# A nanobody against an Ignavibacteriota sorting domain protein

The starting design is a 122-residue nanobody that finds no reliable modelled position on its target, a secretion system C-terminal sorting domain-containing protein from an Ignavibacteriota bacterium. All structures and effects on binding are computed, and none has been tested by experiment.

Target, possibly a single domain of the protein: MKNLITSVEQIDNIPVDFSLKQNYPNPFNPSTTIEYSIPSRNHVTLKVYDVLGKEVTTLVSDTKPSGNYQVSFDANNLSSGVYFYRIIAGNFQEVRKMILSK

Starting nanobody: QVQLVESGGGLVQAGASLRLSCAASGSSLLDNVVVMGWYRQAPGKQRELVAAIDVEVGFTNYADSVKGRFTISRDRAKNMVYLQMNSLKPEDTAVYYCNFARMVGGELSSSWGQGTQVTVSS

Predicted structure:
Amino acid sequence: MKNLITSVEQIDNIPVDFSLKQNYPNPFNPSTTIEYSIPSRNHVTLKVYDVLGKEVTTLVSDTKPSGNYQVSFDANNLSSGVYFYRIIAGNFQEVRKMILSK
Amino acid sequence: QVQLVESGGGLVQAGASLRLSCAASGSSLLDNVVVMGWYRQAPGKQRELVAAIDVEVGFTNYADSVKGRFTISRDRAKNMVYLQMNSLKPEDTAVYYCNFARMVGGELSSSWGQGTQVTVSS
């Protein structure tokens, strides 16, 4: 691939820390974007749960290089309500709340 | 641990109203509550969400079967959550449970009450 990977891209595009950001829009109907960052290669799981802690779906389950990522979540088949999304990447874990308002 | 006690259940005729209350205790753990809610379980059925209220902005969510008839509310100062149930139907018959969902150290956990029976006769 003769892509134009140059020294300009290397430092500013590599995240310093793990992060999980608040979804946007929130509340959402029926789609929202979840952003996360990993500073080094890791197996990443990103899952959605209902308020009882039951897994609703898996959005990411894959090994990812360092980088900043976006994942779309489409909740057309879910009822309005409060949901949670949780990331696990190595020792990093974080959970956040999102509100589906159809 | 957070302890939840429901009250206000009973036997009523269709069309009547009831108001359920849920009292919470366990002071330090209440700071991590993110959602308060009411669930119900009829015999032989799975527990289902009835109503929930988010602590941060107060967004309410209702099961379709109860929209327009039930209202969830809270009293932050008294650590109380309520469910006003109007226009009750026989299909609302169930044990009603209060739930506080807490977020601690990246983990979601729930505290449940013992439940209060609501029976709606024809």
């Amino acid at each position: 691939m003769k892509n134009l990977i140059t020294s300009v891209e290397q430092i500013d595009n590599i995240p310093v820390d793990f992060s999980l950001k608040q979804n946007y829009p929130n509340p959402f109907n029926p789609s929202t974007t979840i952003e996360y960052s990993i500073p080094s290669r890791n197996h990443v799981t990103l899952k959605v749960y209902d308020v009882l802690g039951k897994e609703v779906t898996t959005l990411v389950s894959d090994t990812k290089p360092s980088g900043n990522y976006q994942v779309s979540f489409d909740a057309n088949n879910l009822s309005s309500g409060v949901y949670f999304y949780r990331i696990i990447a190595g020792n990093f874990q974080e959970v956040r709340k999102m509100i589906l308002s159809k | 641990q957070v302890q939840l006690v429901e009250s206000g259940g009973g036997l009523v005729q269709a069309g009547a109203s009831l108001r359920l209350s849920c009292a919470a205790s366990g002071s330090s753990l209440l700071d991590n509550v993110v959602v308060m809610g009411w669930y119900r379980q009829a015999p032989g059925k799975q527990r289902e969400l009835v109503a929930a209220i988010d602590v941060e902005v107060g967004f309410t969510n209702y099961a379709d079967s109860v929209k327009g008839r039930f209202t969830i509310s809270r009293d932050r100062a008294k650590n109380m959550v309520y469910l006003q149930m109007n226009s009750l139907k026989p299909e609302d018959t169930a044990v009603y449970y209060c739930n506080f969902a807490r977020m601690v150290g990246g983990e979601l956990s729930s505290s449940w009450g013992q439940g209060t029976q609501v029976t709606v006769s024809s």

Residues are numbered sequentially along each chain, without an antibody numbering scheme. Each design makes one change to the incumbent, the best nanobody so far.

## 1. Glu107Leu

Binder Glu107 lies in CDR3 and, with the complex unsettled, has no assignable partner. The predicted effect of Glu107Leu on binding is neutral. Exchanging the charge for a hydrophobic side chain leaves the placement uncertain, and the starting design remains the incumbent.

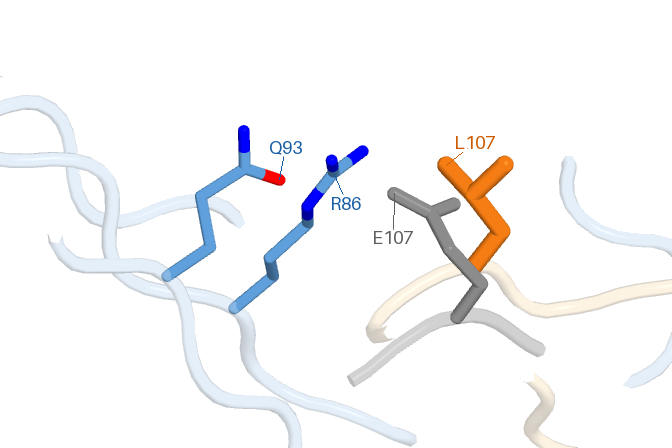
Glu107Leu near target Arg86 and Gln93, with the old side chain gray, the new one orange and target residues blue. The close-ups each come from a single predicted structure, whose polar contacts are dashed; the description keeps to bonds found in a majority of the models.

## 2. Val55Thr

Binder Val55, in CDR2, likewise has no defined contacts. The Val55Thr variant is a better predicted binder and becomes the incumbent. The nanobody now takes a definite position, although Thr55 only grazes target Lys97. So slight a contact cannot explain the gain; threonine's hydroxyl may favor a useful loop shape or suit a site exposed to water.

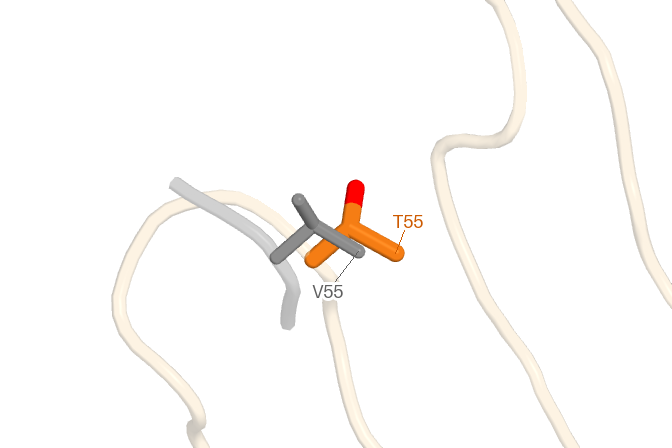
Val55Thr, with no target residue near enough to be drawn.

## 3. Asn61Phe

Binder Asn61, in CDR2, rests against target Gly81. Asn61Phe leaves the predicted affinity essentially unaltered and is not kept. The ring covers target Ser80, Gly81, Val82 and Ile99, while binder Phe59 trades target Gly81 for Pro27. The added coverage may be offset by this neighbor's rearrangement.

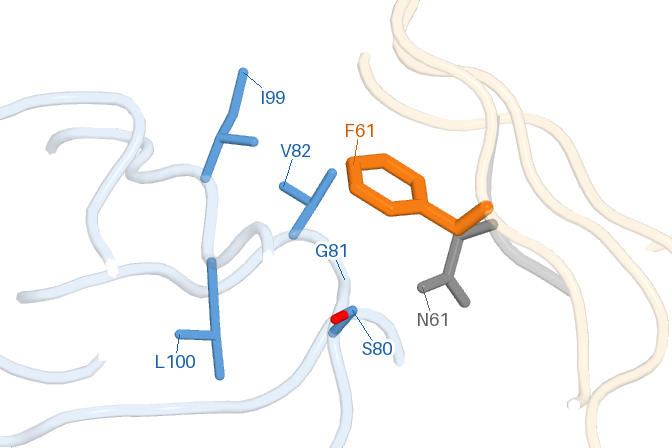
Asn61Phe beside target Ser80, Gly81, Val82, Ile99 and Leu100.

## 4. Glu56Met

Binder Glu56, in CDR2, forms a salt bridge with target Lys97. Glu56Met sharply reduces predicted binding and is discarded. The nanobody no longer docks reliably. Methionine cannot pair with lysine's positive charge, which suggests that this incumbent depends on the acid to hold its position.

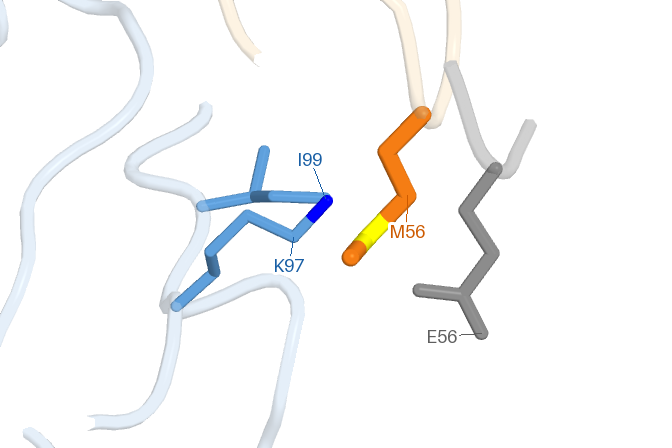
Glu56Met with target Lys97 and Ile99.

## 5. Val34Leu

Binder Val34, in CDR1, lies against target Phe84 and makes a backbone hydrogen bond to target Lys97. The prediction for Val34Leu is, in a word, worse, and valine stays. Leucine preserves these interactions, but binder Glu56 loses its salt bridge to Lys97. The longer side chain may nudge the neighboring loop out of register.

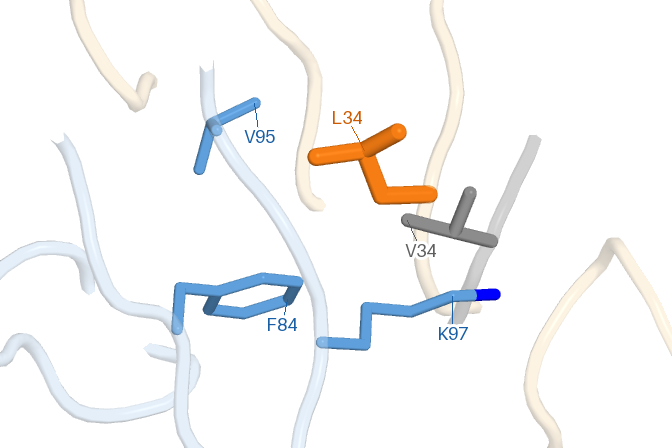
Val34Leu among target Phe84, Val95 and Lys97.

## 6. Asn99Val

Binder Asn99, in CDR3, has no persistent contact with the target. In the model, Asn99Val seems to hurt binding, so it is dropped. Valine finds no partner either, and the bridge from binder Glu56 to target Lys97 disappears. The effect is presumably indirect, perhaps because asparagine supports the arrangement of the binding loops.

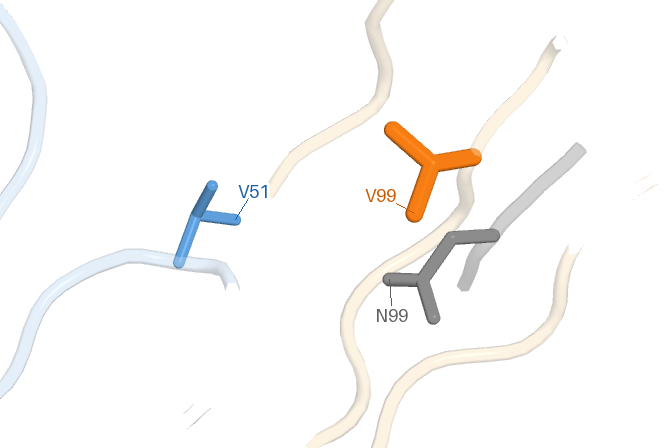
Asn99Val near target Val51.

## 7. Ala101Lys

Binder Ala101, also in CDR3, makes no steady contact. The predicted effect of Ala101Lys on binding is positive, and the change joins Thr55 in the incumbent. Lysine lies against target Val51 and Phe84 and hydrogen-bonds to the Val51 backbone. Its hydrocarbon stem and polar tip probably suit a nonpolar surface bordered by accessible backbone.

The surrounding interface shifts too: binder Leu49 meets target Val51, and binder Met103 meets target Arg96. Binder Trp112 leaves target Leu52, and the Glu56 salt bridge is lost, so that bridge is not indispensable in every setting.

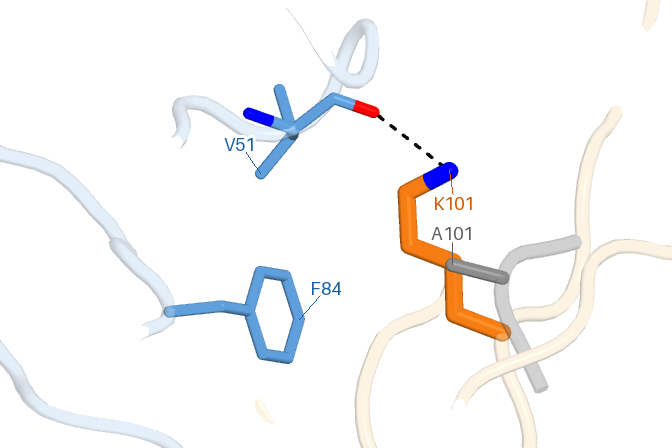
Ala101Lys with target Val51 and Phe84.

## 8. Asp54Ser

Binder Asp54, in CDR2, forms a salt bridge with target Lys97 and touches target Ile99. The Asp54Ser variant is a far worse predicted binder than the incumbent and is rejected. It has no dependable placement. Serine is shorter and uncharged, and with Glu56 already disengaged, the change probably leaves Lys97 without an acidic partner.

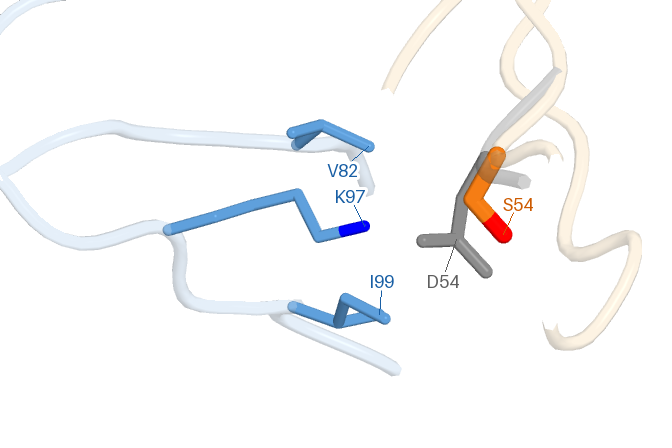
Asp54Ser laid onto the incumbent's pose, with target Val82, Lys97 and Ile99.

## 9. Val34Tyr

Binder Val34 now fits against both target Phe84 and Lys97, retaining its backbone hydrogen bond to the latter. Val34Tyr greatly decreases predicted affinity and is set aside. The model cannot settle on a complex. Together with the milder loss from leucine, this suggests a confined site where added bulk is increasingly costly.

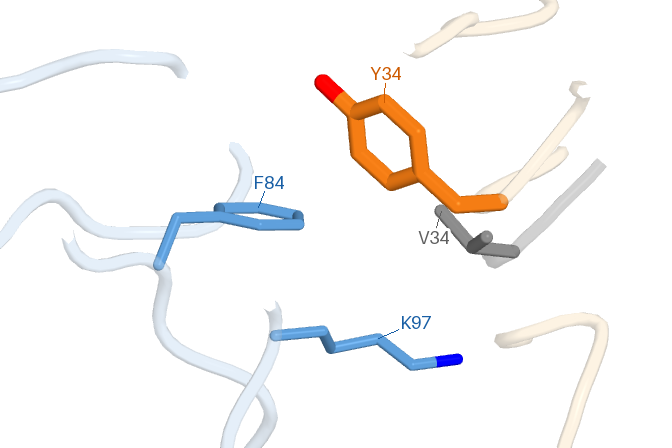
Val34Tyr beside target Phe84 and Lys97.

## 10. Thr55Ile

Binder Thr55 only brushes target Lys97. Thr55Ile reduces predicted binding, and threonine is retained. Isoleucine's contact is equally marginal, but elsewhere binder Val35 separates from target Val82, binder Tyr39 from target Val51, and binder Met103 from target Phe84. Valine, threonine and isoleucine all branch at the beta carbon, so threonine's advantage over both plausibly lies in its polarity.

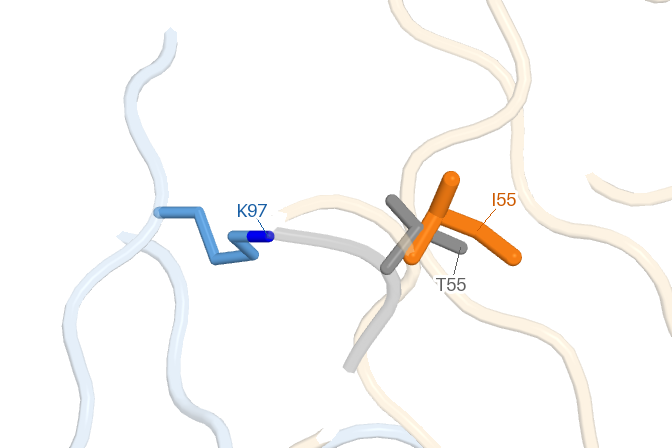
Thr55Ile near target Lys97.

## 11. Leu108Tyr

Binder Leu108, in CDR3, sits against target Phe84 and Val95. The computed verdict on Leu108Tyr is worse, and the incumbent stands. Tyrosine keeps Val95 but loses Phe84. A rigid, flat ring apparently cannot bridge these hydrophobic residues as the branched leucine does.

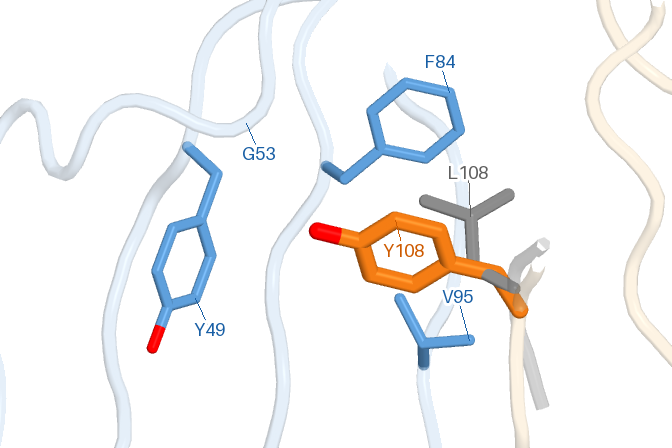
Leu108Tyr with target Tyr49, Gly53, Phe84 and Val95.

## 12. Val35Phe

Binder Val35, in CDR1, contacts target Val82. Val35Phe seems to hurt predicted binding severely and is not adopted. No convincing bound arrangement remains. Both side chains are hydrophobic, so size is the likely difficulty: the ring may keep the two surfaces from closing together.

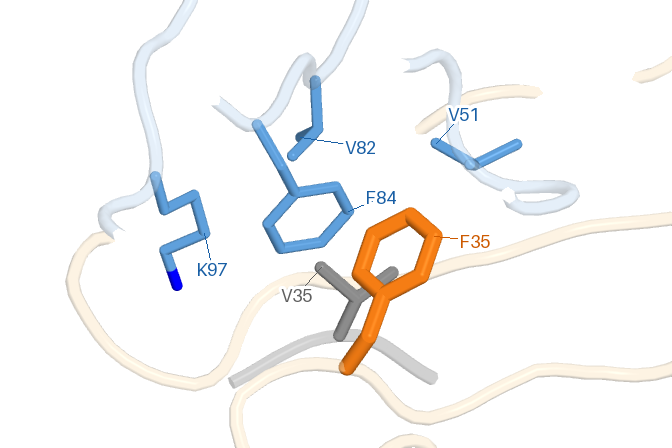
Val35Phe among target Val51, Val82, Phe84 and Lys97.

## 13. Met103Trp

Binder Met103, in CDR3, lies across target Phe84, Val95 and Arg96. The predicted effect of Met103Trp on binding is strongly negative, and the change is discarded. The nanobody loses its defined position. A broad, rigid indole probably cannot enter the space that a slender methionine occupies against these strands.

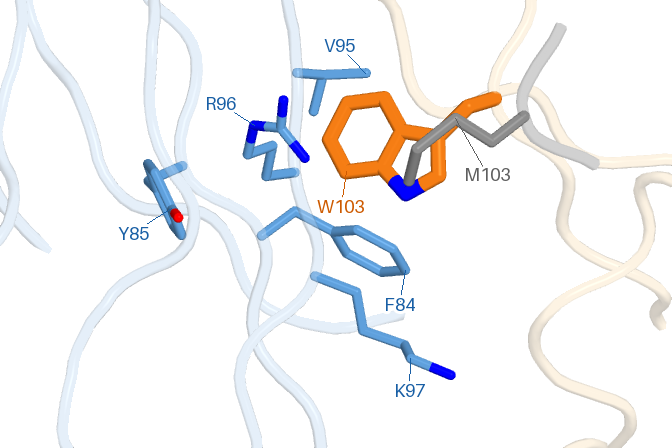
Met103Trp laid onto the incumbent's pose, with target Phe84, Tyr85, Val95, Arg96 and Lys97.

## 14. Met103Ile

The same binder methionine, touching target Phe84, Val95 and Arg96, is now exchanged for isoleucine. The Met103Ile variant is a better predicted binder and becomes the incumbent, carrying Thr55 and Lys101 with it. Isoleucine keeps the same partners, and binder Asp54 gains packing against target Lys97. A compact, less flexible hydrophobe may seat more snugly than methionine while avoiding tryptophan's bulk.

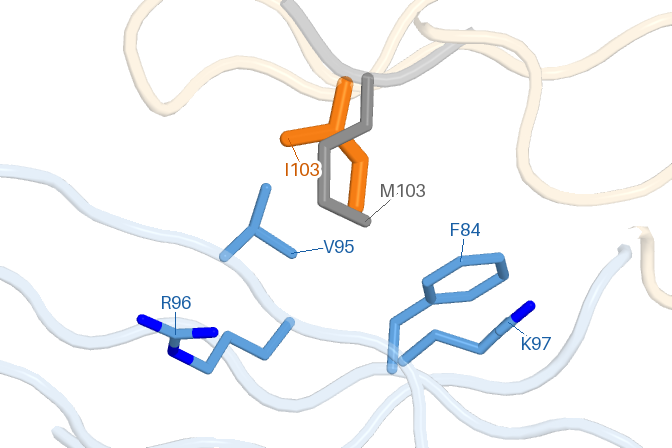
Met103Ile against target Phe84, Val95, Arg96 and Lys97.

## 15. Leu108Tyr with Ile103 present

In the new incumbent, binder Leu108 still spans target Phe84 and Val95. Here Leu108Tyr greatly decreases predicted affinity, and leucine stays. The ring touches target Tyr49, Gly53 and Val95 but again gives up Phe84. The new contacts evidently do not replace the old fit, though they do not explain why the penalty is larger this time.

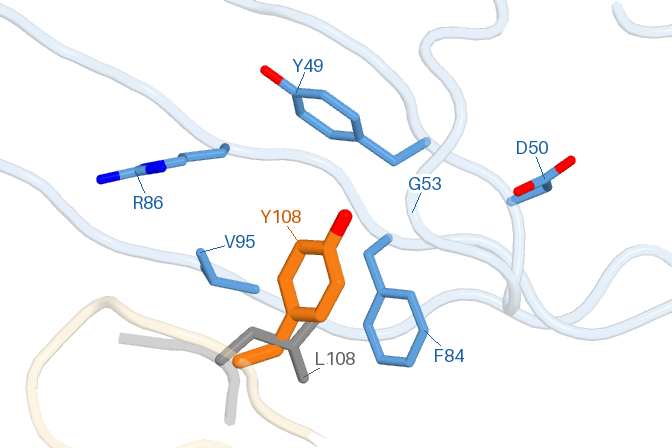
Leu108Tyr with target Tyr49, Asp50, Gly53, Phe84, Arg86 and Val95.

## 16. Glu107Leu with Thr55, Lys101 and Ile103 present

Binder Glu107 now skims target Gln93 and Val95. Glu107Leu leaves predicted binding much as it was and is not carried forward. Leucine settles against Gln93 without evident benefit. This second neutral result suggests a peripheral position that accepts either a charged or a nonpolar side chain.

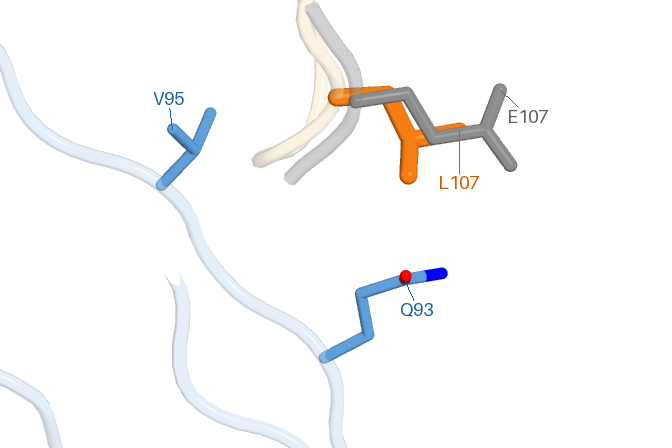
Glu107Leu beside target Gln93 and Val95.

## 17. Phe59Trp

Binder Phe59, in CDR2, covers target Gly81, Ile99 and Ser101. The prediction for Phe59Trp is far worse, and the incumbent is unchanged. Tryptophan retains those partners and adds target Ser80, so the contacts alone do not account for the loss. The larger ring may fit awkwardly or strain its loop.

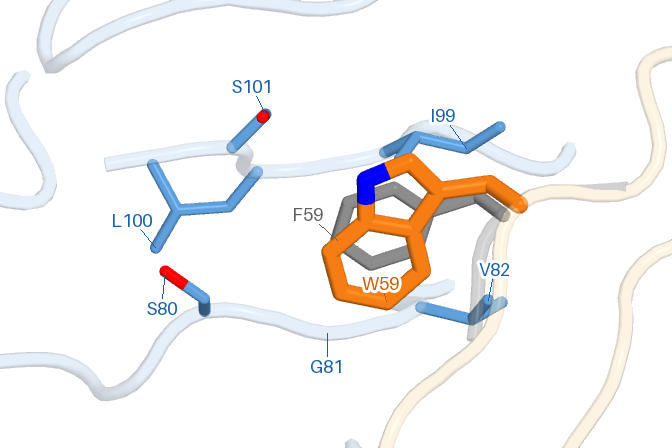
Phe59Trp with target Ser80, Gly81, Val82, Ile99, Leu100 and Ser101.

## 18. Leu108Phe

Binder Leu108, resting on target Phe84 and Val95, is changed to phenylalanine. In the model, Leu108Phe seems to hurt binding, and it is rejected. The ring contacts target Tyr49, Gly53 and Val95 but not Phe84. Target Arg86 gains a backbone hydrogen bond with binder Gly106 and a salt bridge with binder Glu107, yet these fail to compensate. Since phenylalanine and tyrosine both lose Phe84, ring shape is a likelier cause than tyrosine's hydroxyl alone.

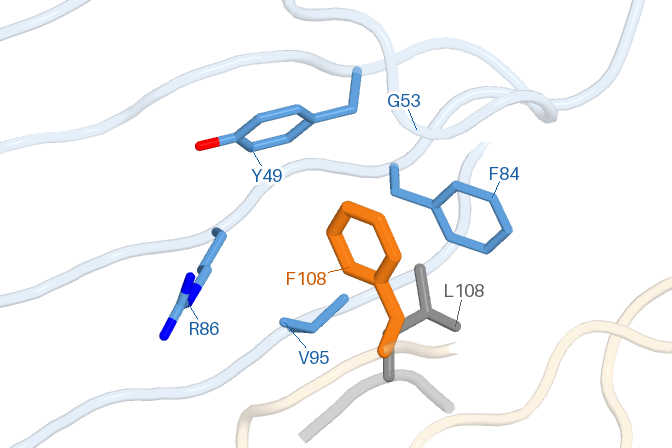
Leu108Phe with target Tyr49, Gly53, Phe84, Arg86 and Val95.

## The resulting nanobody

The best design combines Val55Thr, Ala101Lys and Met103Ile. It is predicted to bind far better than the starting nanobody, with a confidently modelled interface.

Its sequence: QVQLVESGGGLVQAGASLRLSCAASGSSLLDNVVVMGWYRQAPGKQRELVAAIDTEVGFTNYADSVKGRFTISRDRAKNMVYLQMNSLKPEDTAVYYCNFKRIVGGELSSSWGQGTQVTVSS

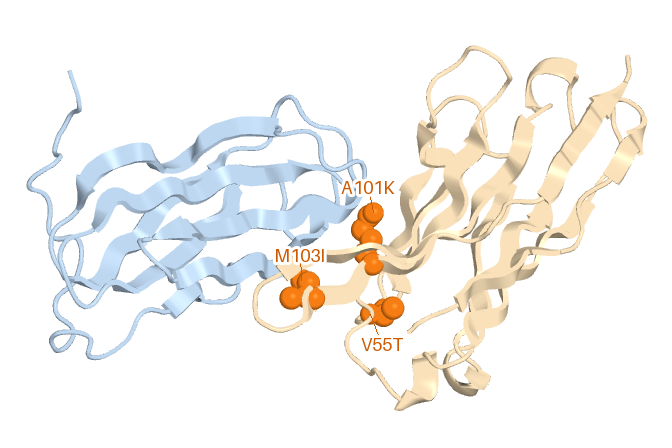
The whole complex, with the target pale blue, the binder pale orange and the side chains that differ from the start shown as orange spheres.

## What this target wants from a binder

The predictions favor modestly sized hydrophobic side chains against the target strands bearing Val82, Phe84 and Val95. Phe84 is the hub, contacted by binder Val34, Val35, Lys101, Ile103 and Leu108. Valine is preferred at binder positions 34 and 35, isoleucine at 103 and leucine at 108.

Around this patch, the models favor specific polar partners. Target Lys97 takes a salt bridge from binder Asp54 and a backbone hydrogen bond with binder Val34, while binder Lys101 reaches the backbone of target Val51. Binder framework residues Leu49 and Tyr39 rest on target Val51 and Leu52, respectively, and binder Phe59 covers target Gly81, Ile99 and Ser101.

Some binder positions appear to act indirectly: threonine is preferred at 55 and asparagine at 99 despite little or no contact. Glu56 matters in an early incumbent and is prudent to keep, although its salt bridge later lapses. Positions 61 and 107 tolerate the changes tried.

The predictions argue against removing the acid at binder position 54, placing aromatic rings at 34, 35, 103 or 108, or enlarging Phe59 to tryptophan. On this surface they favor a close fit around target Phe84 and a charged partner for target Lys97 over simply touching more residues.